# Shaping a nanobody against a YCII-related domain

The target was a YCII-related domain-containing protein from a Candidatus Dojkabacteria bacterium, possibly just one domain of it.

Target sequence: MKKFLLLTIGFEQPTDEIMAEWMKWFESIQEQIVQQVGLQNGKLVLREGVSDLKMDADALTGYLVITAKDMDEALEIAKKCPMITSTKVYEMMENE

Starting nanobody: EVQLVESGGGLVQAGGSLRLSCVASGITVGKNWMAWYRQPPGNERDWVATIYYMLFGYADSVKGRFTVSRDNAKNTLYLQMNSLEPEDTATYYCWDYQNDIWGQGTLVTVSS

Predicted starting complex, target first:
């Protein structure tokens, strides 16, 4: 089993229906979730200064670490995500 | 056994701030659909804020003043309440949607 990082992109204030869709998705993959973390209070650090990141349709709002056999399985999981905007999927580099 | 314990309530003057805590056991706060509700004296419980993974939302009456958050290492849900008004006076409860479990509540009194 390999580990994959899923980055959830997008935010909007949810309805109860949206919340239930996310709950159903998480339940369907609960045995494969290593970490499940929502993100908030983001800052952008540039050479010139620091600014706040908005919680909008383009925001990085959360991440998951999941186990999957390969990238094909990880993508099948991500395609079922009730994502707001998009989900980025990365295979995690492992030493050993 | 699932248990939720609220704390951090008290008496504060209008314009002040409080941070409420809800310490959980028997569940993982970061994995559950959690909410804050409040019950003003003599009234029904009203929804205040919700958090589930990256999904969060607020009642119109508290937007911009209240912030829900959590600390996964402490298995604790928070409600930061700023710019408090007398109308915010209530007993505040945390709620776990999946198990339909409520805490005992913590009283917040905002004086003018």
């Amino acid at each position: 089993m390999k580990k994959f990082l899923l980055l959830t992109i997008g935010f909007e204030q949810p309805t109860d229906e949206i919340m239930a869709e996310w709950m159903k998705w998480f339940e369907s993959i609960q045995e494969q979730i290593v970490q499940q973390v929502g993100l908030q209070n983001g800052k952008l650090v540039l050479r010139e200064g620091v600014s706040d990141l908005k919680m909008d349709a383009d925001a990085l709002t959360g991440y998951l670490v999941i186990t999957a056999k390969d990238m094909d399985e990880a993508l099948e999981i991500a395609k079922k995500c009730p994502m707001i905007t998009s989900t980025k999927v990365y295979e995690m580099m492992e030493n050993e | 056994e699932v248990q939720l314990v609220e704390s951090g309530g008290g008496l504060v003057q209008a314009g002040g701030s409080l941070r409420l805590s809800c310490v959980a056991s028997g569940i993982t706060v970061g994995k559950n659909w959690m909410a804050w509700y409040r019950q003003p004296p003599g009234n029904e419980r009203d929804w205040v804020a919700t958090i589930y993974y990256m999904l969060f939302g607020y009642a119109d009456s508290v937007k911009g003043r209240f912030t829900v958050s959590r600390d996964n290492a402490k298995n604790t849900l928070y409600l930061q309440m700023n710019s408090l008004e007398p109308e915010d006076t209530a007993t505040y409860y945390c709620w776990d949607y999946q198990n339909d479990i409520w805490g005992q509540g913590t009283l917040v009194t905002v004086s003018s």

The target's site combined a hydrophobic helix face (M19, W22, M23, F26), neighboring strands (T8, Q36 to G38, T61 to L64) and loops carrying F11, Q13, P14 and M55. The binder met it mainly through CDR2, with CDR3's Y97 and Q98 resting on target M23. Numbering runs sequentially along each chain, not by an antibody scheme.

Nothing was measured here; all structures and outcomes were computed. Each variant was built on, and compared with, the working design, meaning the best one so far.

## CDR2 and its flanking residues

Variant Y53D/L55M/Y58T gave a large loss in predicted affinity. The binder's Y53 had lain against target W22, F26 and the strands, hydrogen bonding to T8 and the Y63 backbone. No reliable pose emerged afterward. Burying aspartate there was plausibly costly, though the other replacements may have contributed.

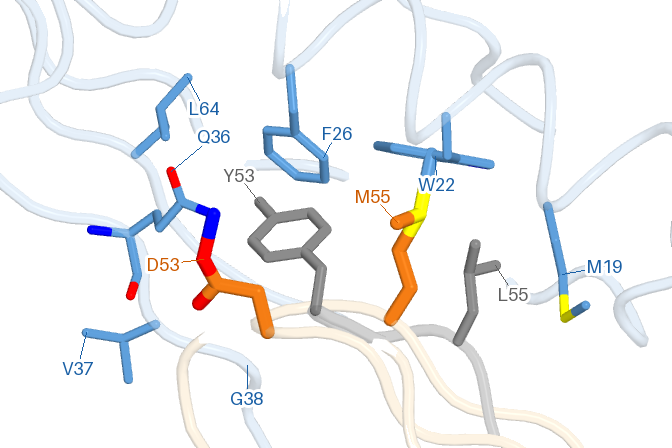
Y53D/L55M near target M19, W22 and F26, with old side chains gray, new ones orange and target residues blue. These views use one predicted model apiece and draw its polar contacts as dashes; the text goes by what most predictions agree on, which may be fewer bonds.

Put simply, Y53L/M54S/L55N was predicted to make the binder stick far less tightly. All three original side chains had touched target W22, and the variant could not be placed with confidence. Losing a ring while making its neighbors polar probably removed too much hydrophobic surface.

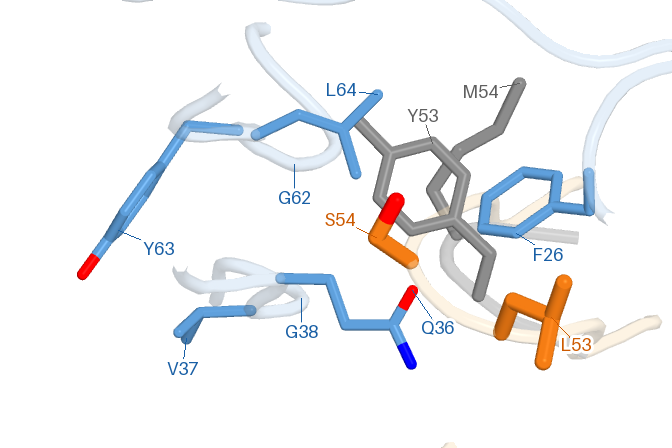
Y53L/M54S beside target F26, V37, Y63 and L64.

The thing to know about G30A/G57Y/Y97I is that it left the modelled interaction about the same. The binder's Y57 reached target E12, Q13 and P14, where glycine had only grazed Q13. I97 traded target M23 for M19, and A30 found no steady partner. As the pose shifted, binder W33 gained contacts while Y53 lost target T8, so gains and losses may have cancelled. These replacements were not kept.

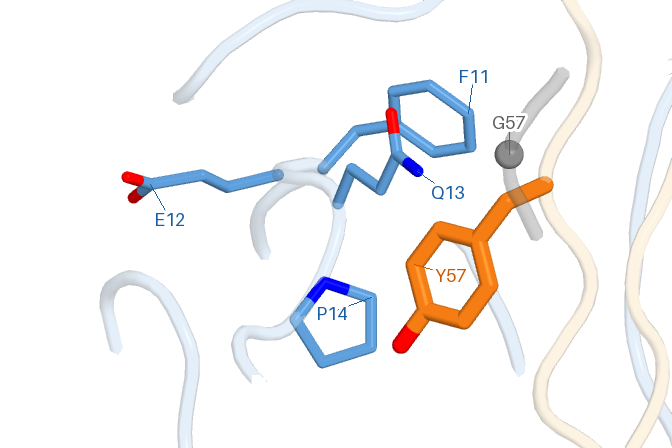
G57Y beside target F11, E12, Q13 and P14.

Against the working design, Y53S/L55F/Q98S lost heavily on predicted binding. Without a trustworthy pose, the new contacts were unknown. Serine was presumably too short to span the target's helix and strands as Y53 had, and a ring at binder position 55 did not rescue the combination.

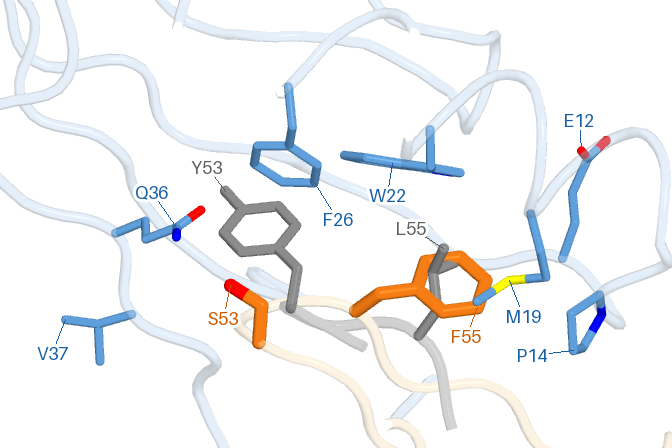
Y53S/L55F near target P14, M19, W22 and F26.

## The helix face

For Y52A/G57S/Y58Q, the computed binding outlook was strongly negative. The binder's Y52 had covered target M19, W22, M23 and F26, whereas G57 and Y58 only brushed target Q13. That made the missing ring at 52 my main suspect, though there was no dependable pose to check.

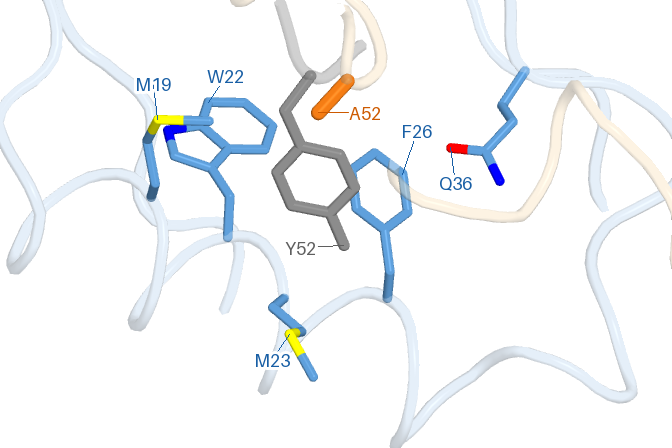
Y52A against target M19, W22, M23 and F26.

The way I read the prediction, G30N/Y52P/L55K was a large loss for binding. No convincing complex formed. Proline removed the same helix-facing ring and may have distorted CDR2, while lysine put a charge where leucine had met target P14, M19 and W22.

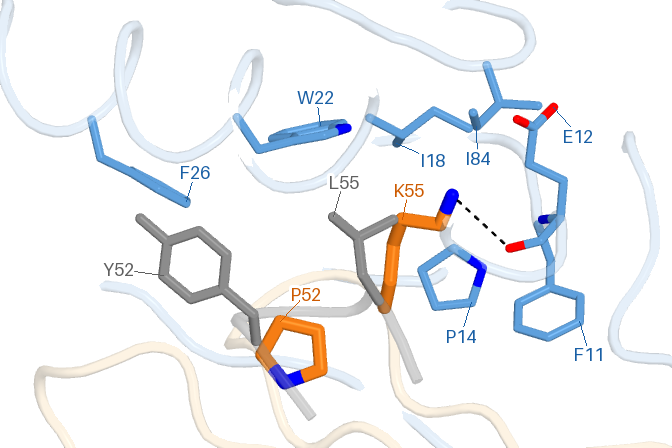
Y52P/L55K near target F11, P14, W22 and F26.

Variant Y52R/Y53Q led to a steep fall in predicted affinity. Both tyrosines had leaned on target W22 and F26, and without them the binder had no clear placement. Flexible polar side chains were probably poor substitutes on this aromatic surface.

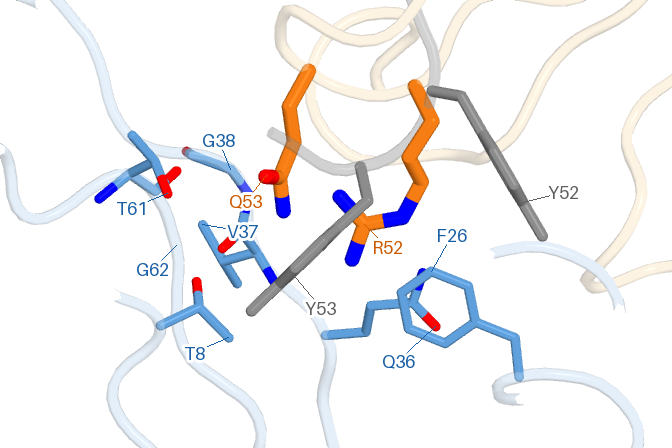
Y52R/Y53Q near target T8, F26, Q36 and T61.

## Between the helix and the strands

In short, Y53N/Y97S was expected to loosen the binder's grip greatly. Small polar residues replaced Y53, which had bridged helix and strands, and Y97, which had covered target M23. The pose became uncertain, plausibly for lack of that packing.

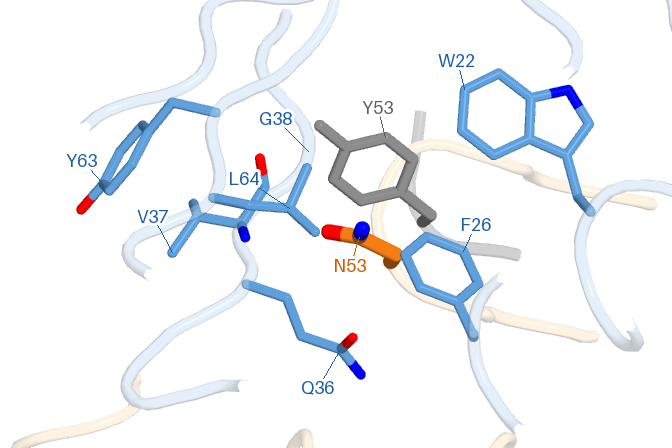
Y53N among target W22, F26, V37 and Y63.

The main point about Y53W/M54S is that it strengthened the predicted interaction. The binder's W53 kept most of tyrosine's packing, including target T8, W22 and F26, but neither hydrogen bond. S54 stayed on target T61 and let go of W22. Elsewhere, binder Y58 gained a hydrogen bond from its backbone to target Q13, and L55 left target P14. The broader indole may have fitted well beside a smaller neighbor, but neither replacement was tested alone. This became the working design.

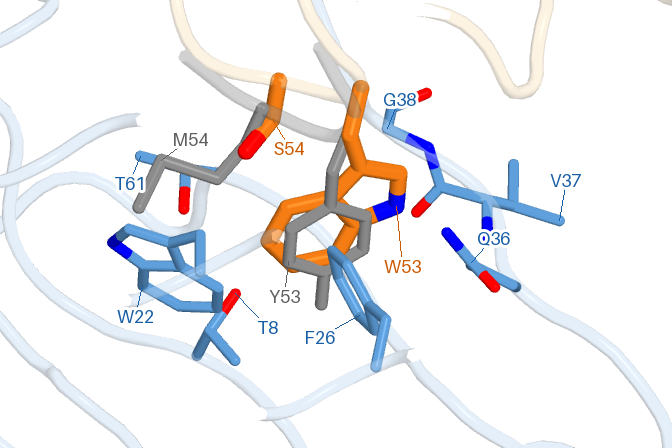
Y53W/M54S among target T8, W22, F26 and T61.

Compared with that design, S54L/L55I fell far behind on modelled binding. Binder residue 54 moved from target T61 to W22, F26, G62 and L64, while I55 kept leucine's partners and added P14. In the shifted pose, W53 lost target T8, W22 and V37, suggesting that L54 competed for its space.

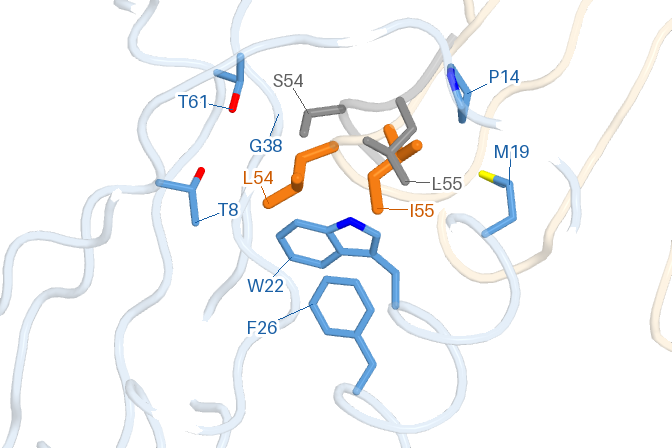
S54L/L55I near target P14, M19, W22 and F26.

The predicted binding outlook for W53R/S54F/F56I was very poor. The binder shifted, with F54 taking over much of tryptophan's site and R53 retaining only target F26 and Q36. I56 barely reached target F11 and lost M55, both partners of F56. Refilling the site from the adjacent position apparently could not offset these losses.

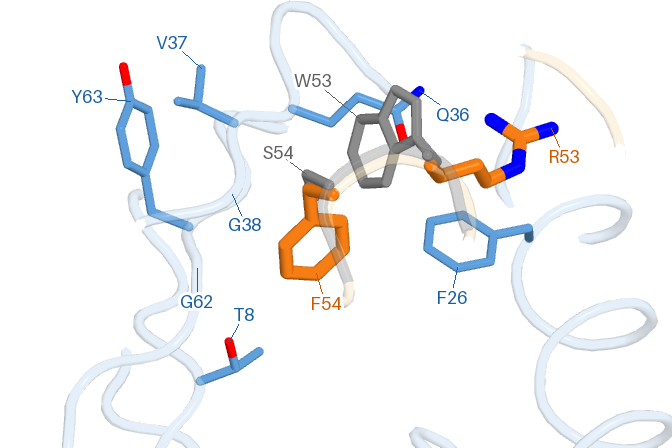
W53R/S54F near target T8, F26, Q36 and Y63, with the old binder laid onto the new pose.

## The target's loops and the adjoining helix

As I see it, F56W/Y97E was a major loss for computed binding. The binder's W56 kept target F11 and M55, and W53 and L55 even gained packing, but E97 lost tyrosine's hold on target M23. A carboxylate probably suited that nonpolar spot badly, although the contacts hardly explained so large a drop.

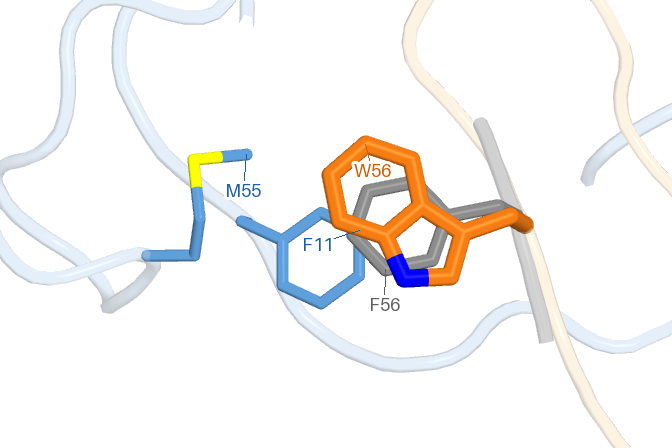
F56W beside target F11 and M55.

Variant Y52G/G57L/Y58F brought a sharp drop in predicted affinity. Its pose was unresolved. Y58 had bonded to target Q13 through its backbone, which phenylalanine could also do, so I suspected glycine at 52, which removed the helix-covering ring and probably loosened CDR2.

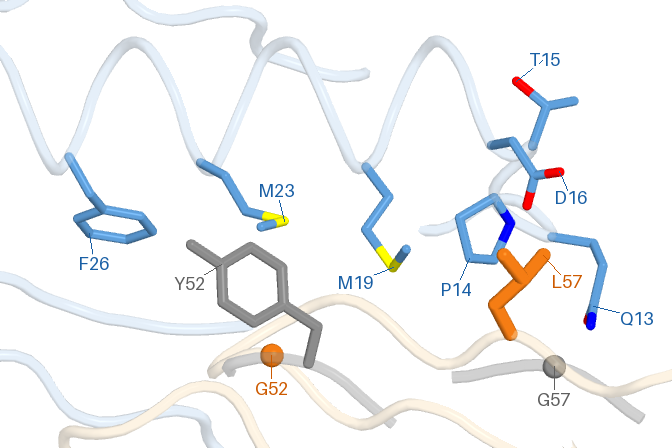
Y52G/G57L near target Q13, P14, M19 and M23.

Put simply, Y52F/L55R/F56Y was predicted to make the binder stick more tightly. F52 kept the same helix contacts without a hydroxyl, and Y56 kept target F11 and M55. R55 preserved leucine's packing on target M19 and W22 while adding hydrogen bonds to T61 and the G10 backbone. Binder W53 also picked up target L64. Arginine's nonpolar stem and polar tip offered an attractive explanation, but its share was not isolated. All three replacements entered the working design.

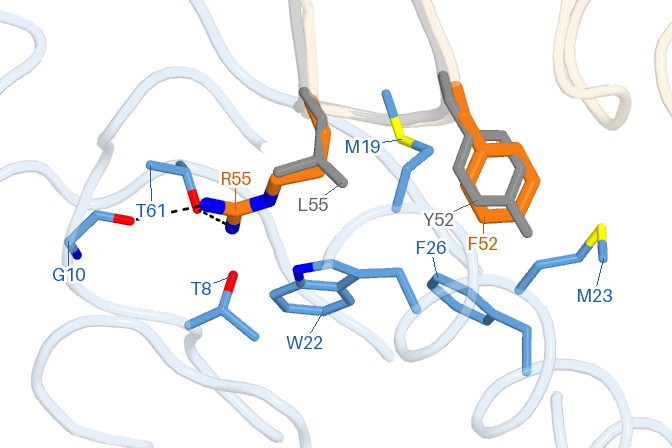
Y52F/L55R among target G10, M19, W22 and T61.

## Across the CDR2 contact surface

The thing to know about W53R/G57V is that it greatly weakened the modelled interaction. W53 had nestled among target W22, F26, V37 and L64, while G57 had scarcely touched Q13. No credible pose remained. As in the earlier W53R variant, a charge probably suited this hydrophobic site poorly.

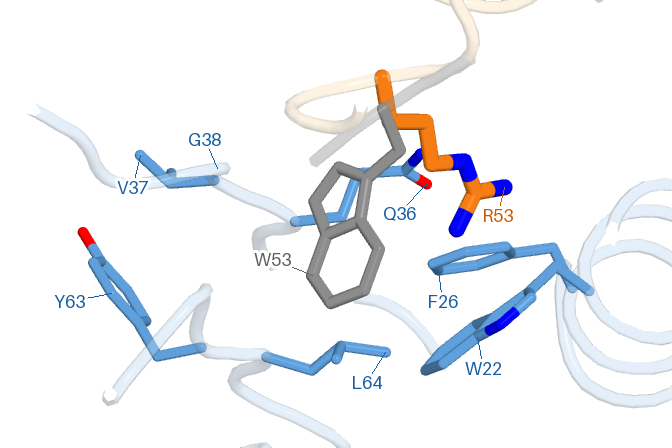
W53R near target W22, F26, V37 and L64, with the variant laid onto the earlier design's pose.

Against the working design, Y56Q/Y97N lost badly on expected binding. The binder's rings had rested on target F11 and M55, and on M23, respectively. With amides there, its placement was unreliable, suggesting that at least one of these outer patches mattered.

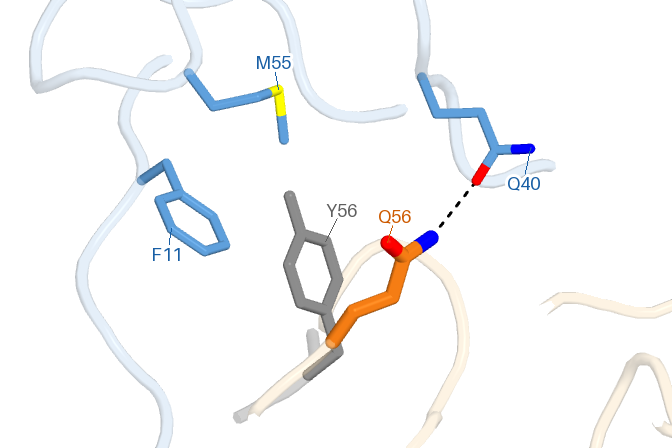
Y56Q beside target F11, Q40 and M55.

For S54F/R55K/G57K, the modelled binding outlook was much worse. F54 added packing on target F11 and W22, and K57 formed a salt bridge with target D16. However, K55 lacked arginine's hydrogen bonds to target G10 and T61, and binder Y58 lost its bond to Q13. Those bonds may have outweighed the new contacts, or bulk at 54 may again have been unwelcome.

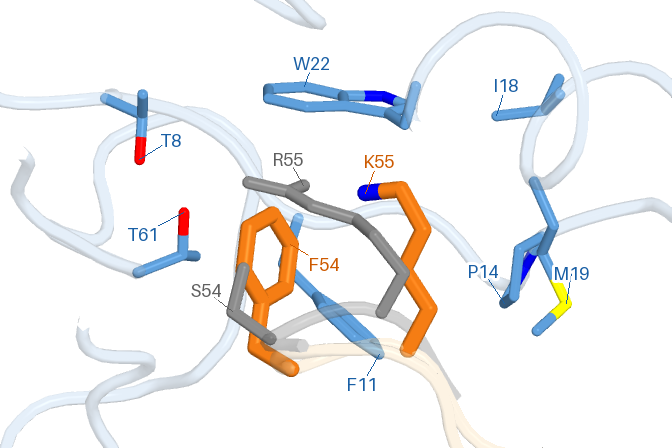
S54F/R55K near target F11, P14, W22 and T61.

## What this target wants from a binder

The best design carried Y52F/Y53W/M54S/L55R/F56Y. Its predicted binding was far better than the starting nanobody's, with moderate confidence in the interface.

Final sequence: EVQLVESGGGLVQAGGSLRLSCVASGITVGKNWMAWYRQPPGNERDWVATIFWSRYGYADSVKGRFTVSRDNAKNTLYLQMNSLEPEDTATYYCWDYQNDIWGQGTLVTVSS

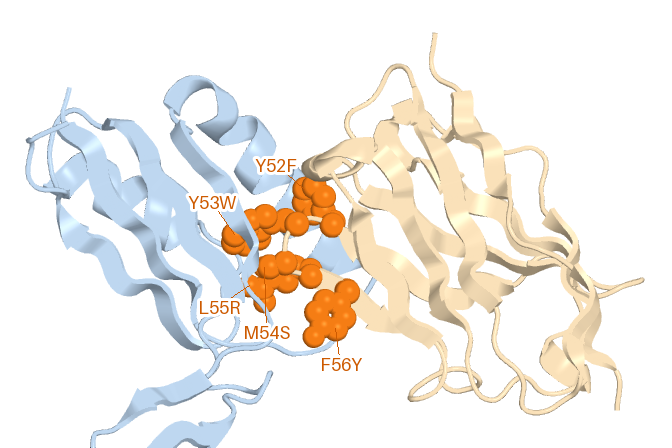
The whole final complex, with the target pale blue, the binder pale orange and side chains that differ from the start as orange spheres.

The predictions favored an aromatic CDR2 core: phenylalanine or tyrosine at binder position 52 on the target helix, and tryptophan at 53 between helix and strands. Beside it, they favored a small serine at 54, arginine at 55 reaching target G10 and T61, and tyrosine or phenylalanine at 56 against target F11 and M55. The binder's W33, Y97 and Q98 completed the helix coverage.

They disfavored combinations that removed a ring at 52, 53 or 56, put leucine or phenylalanine at 54 beside W53, or placed a small polar or acidic residue at 97. Because replacements always came in groups, each of these positional preferences remains an inference.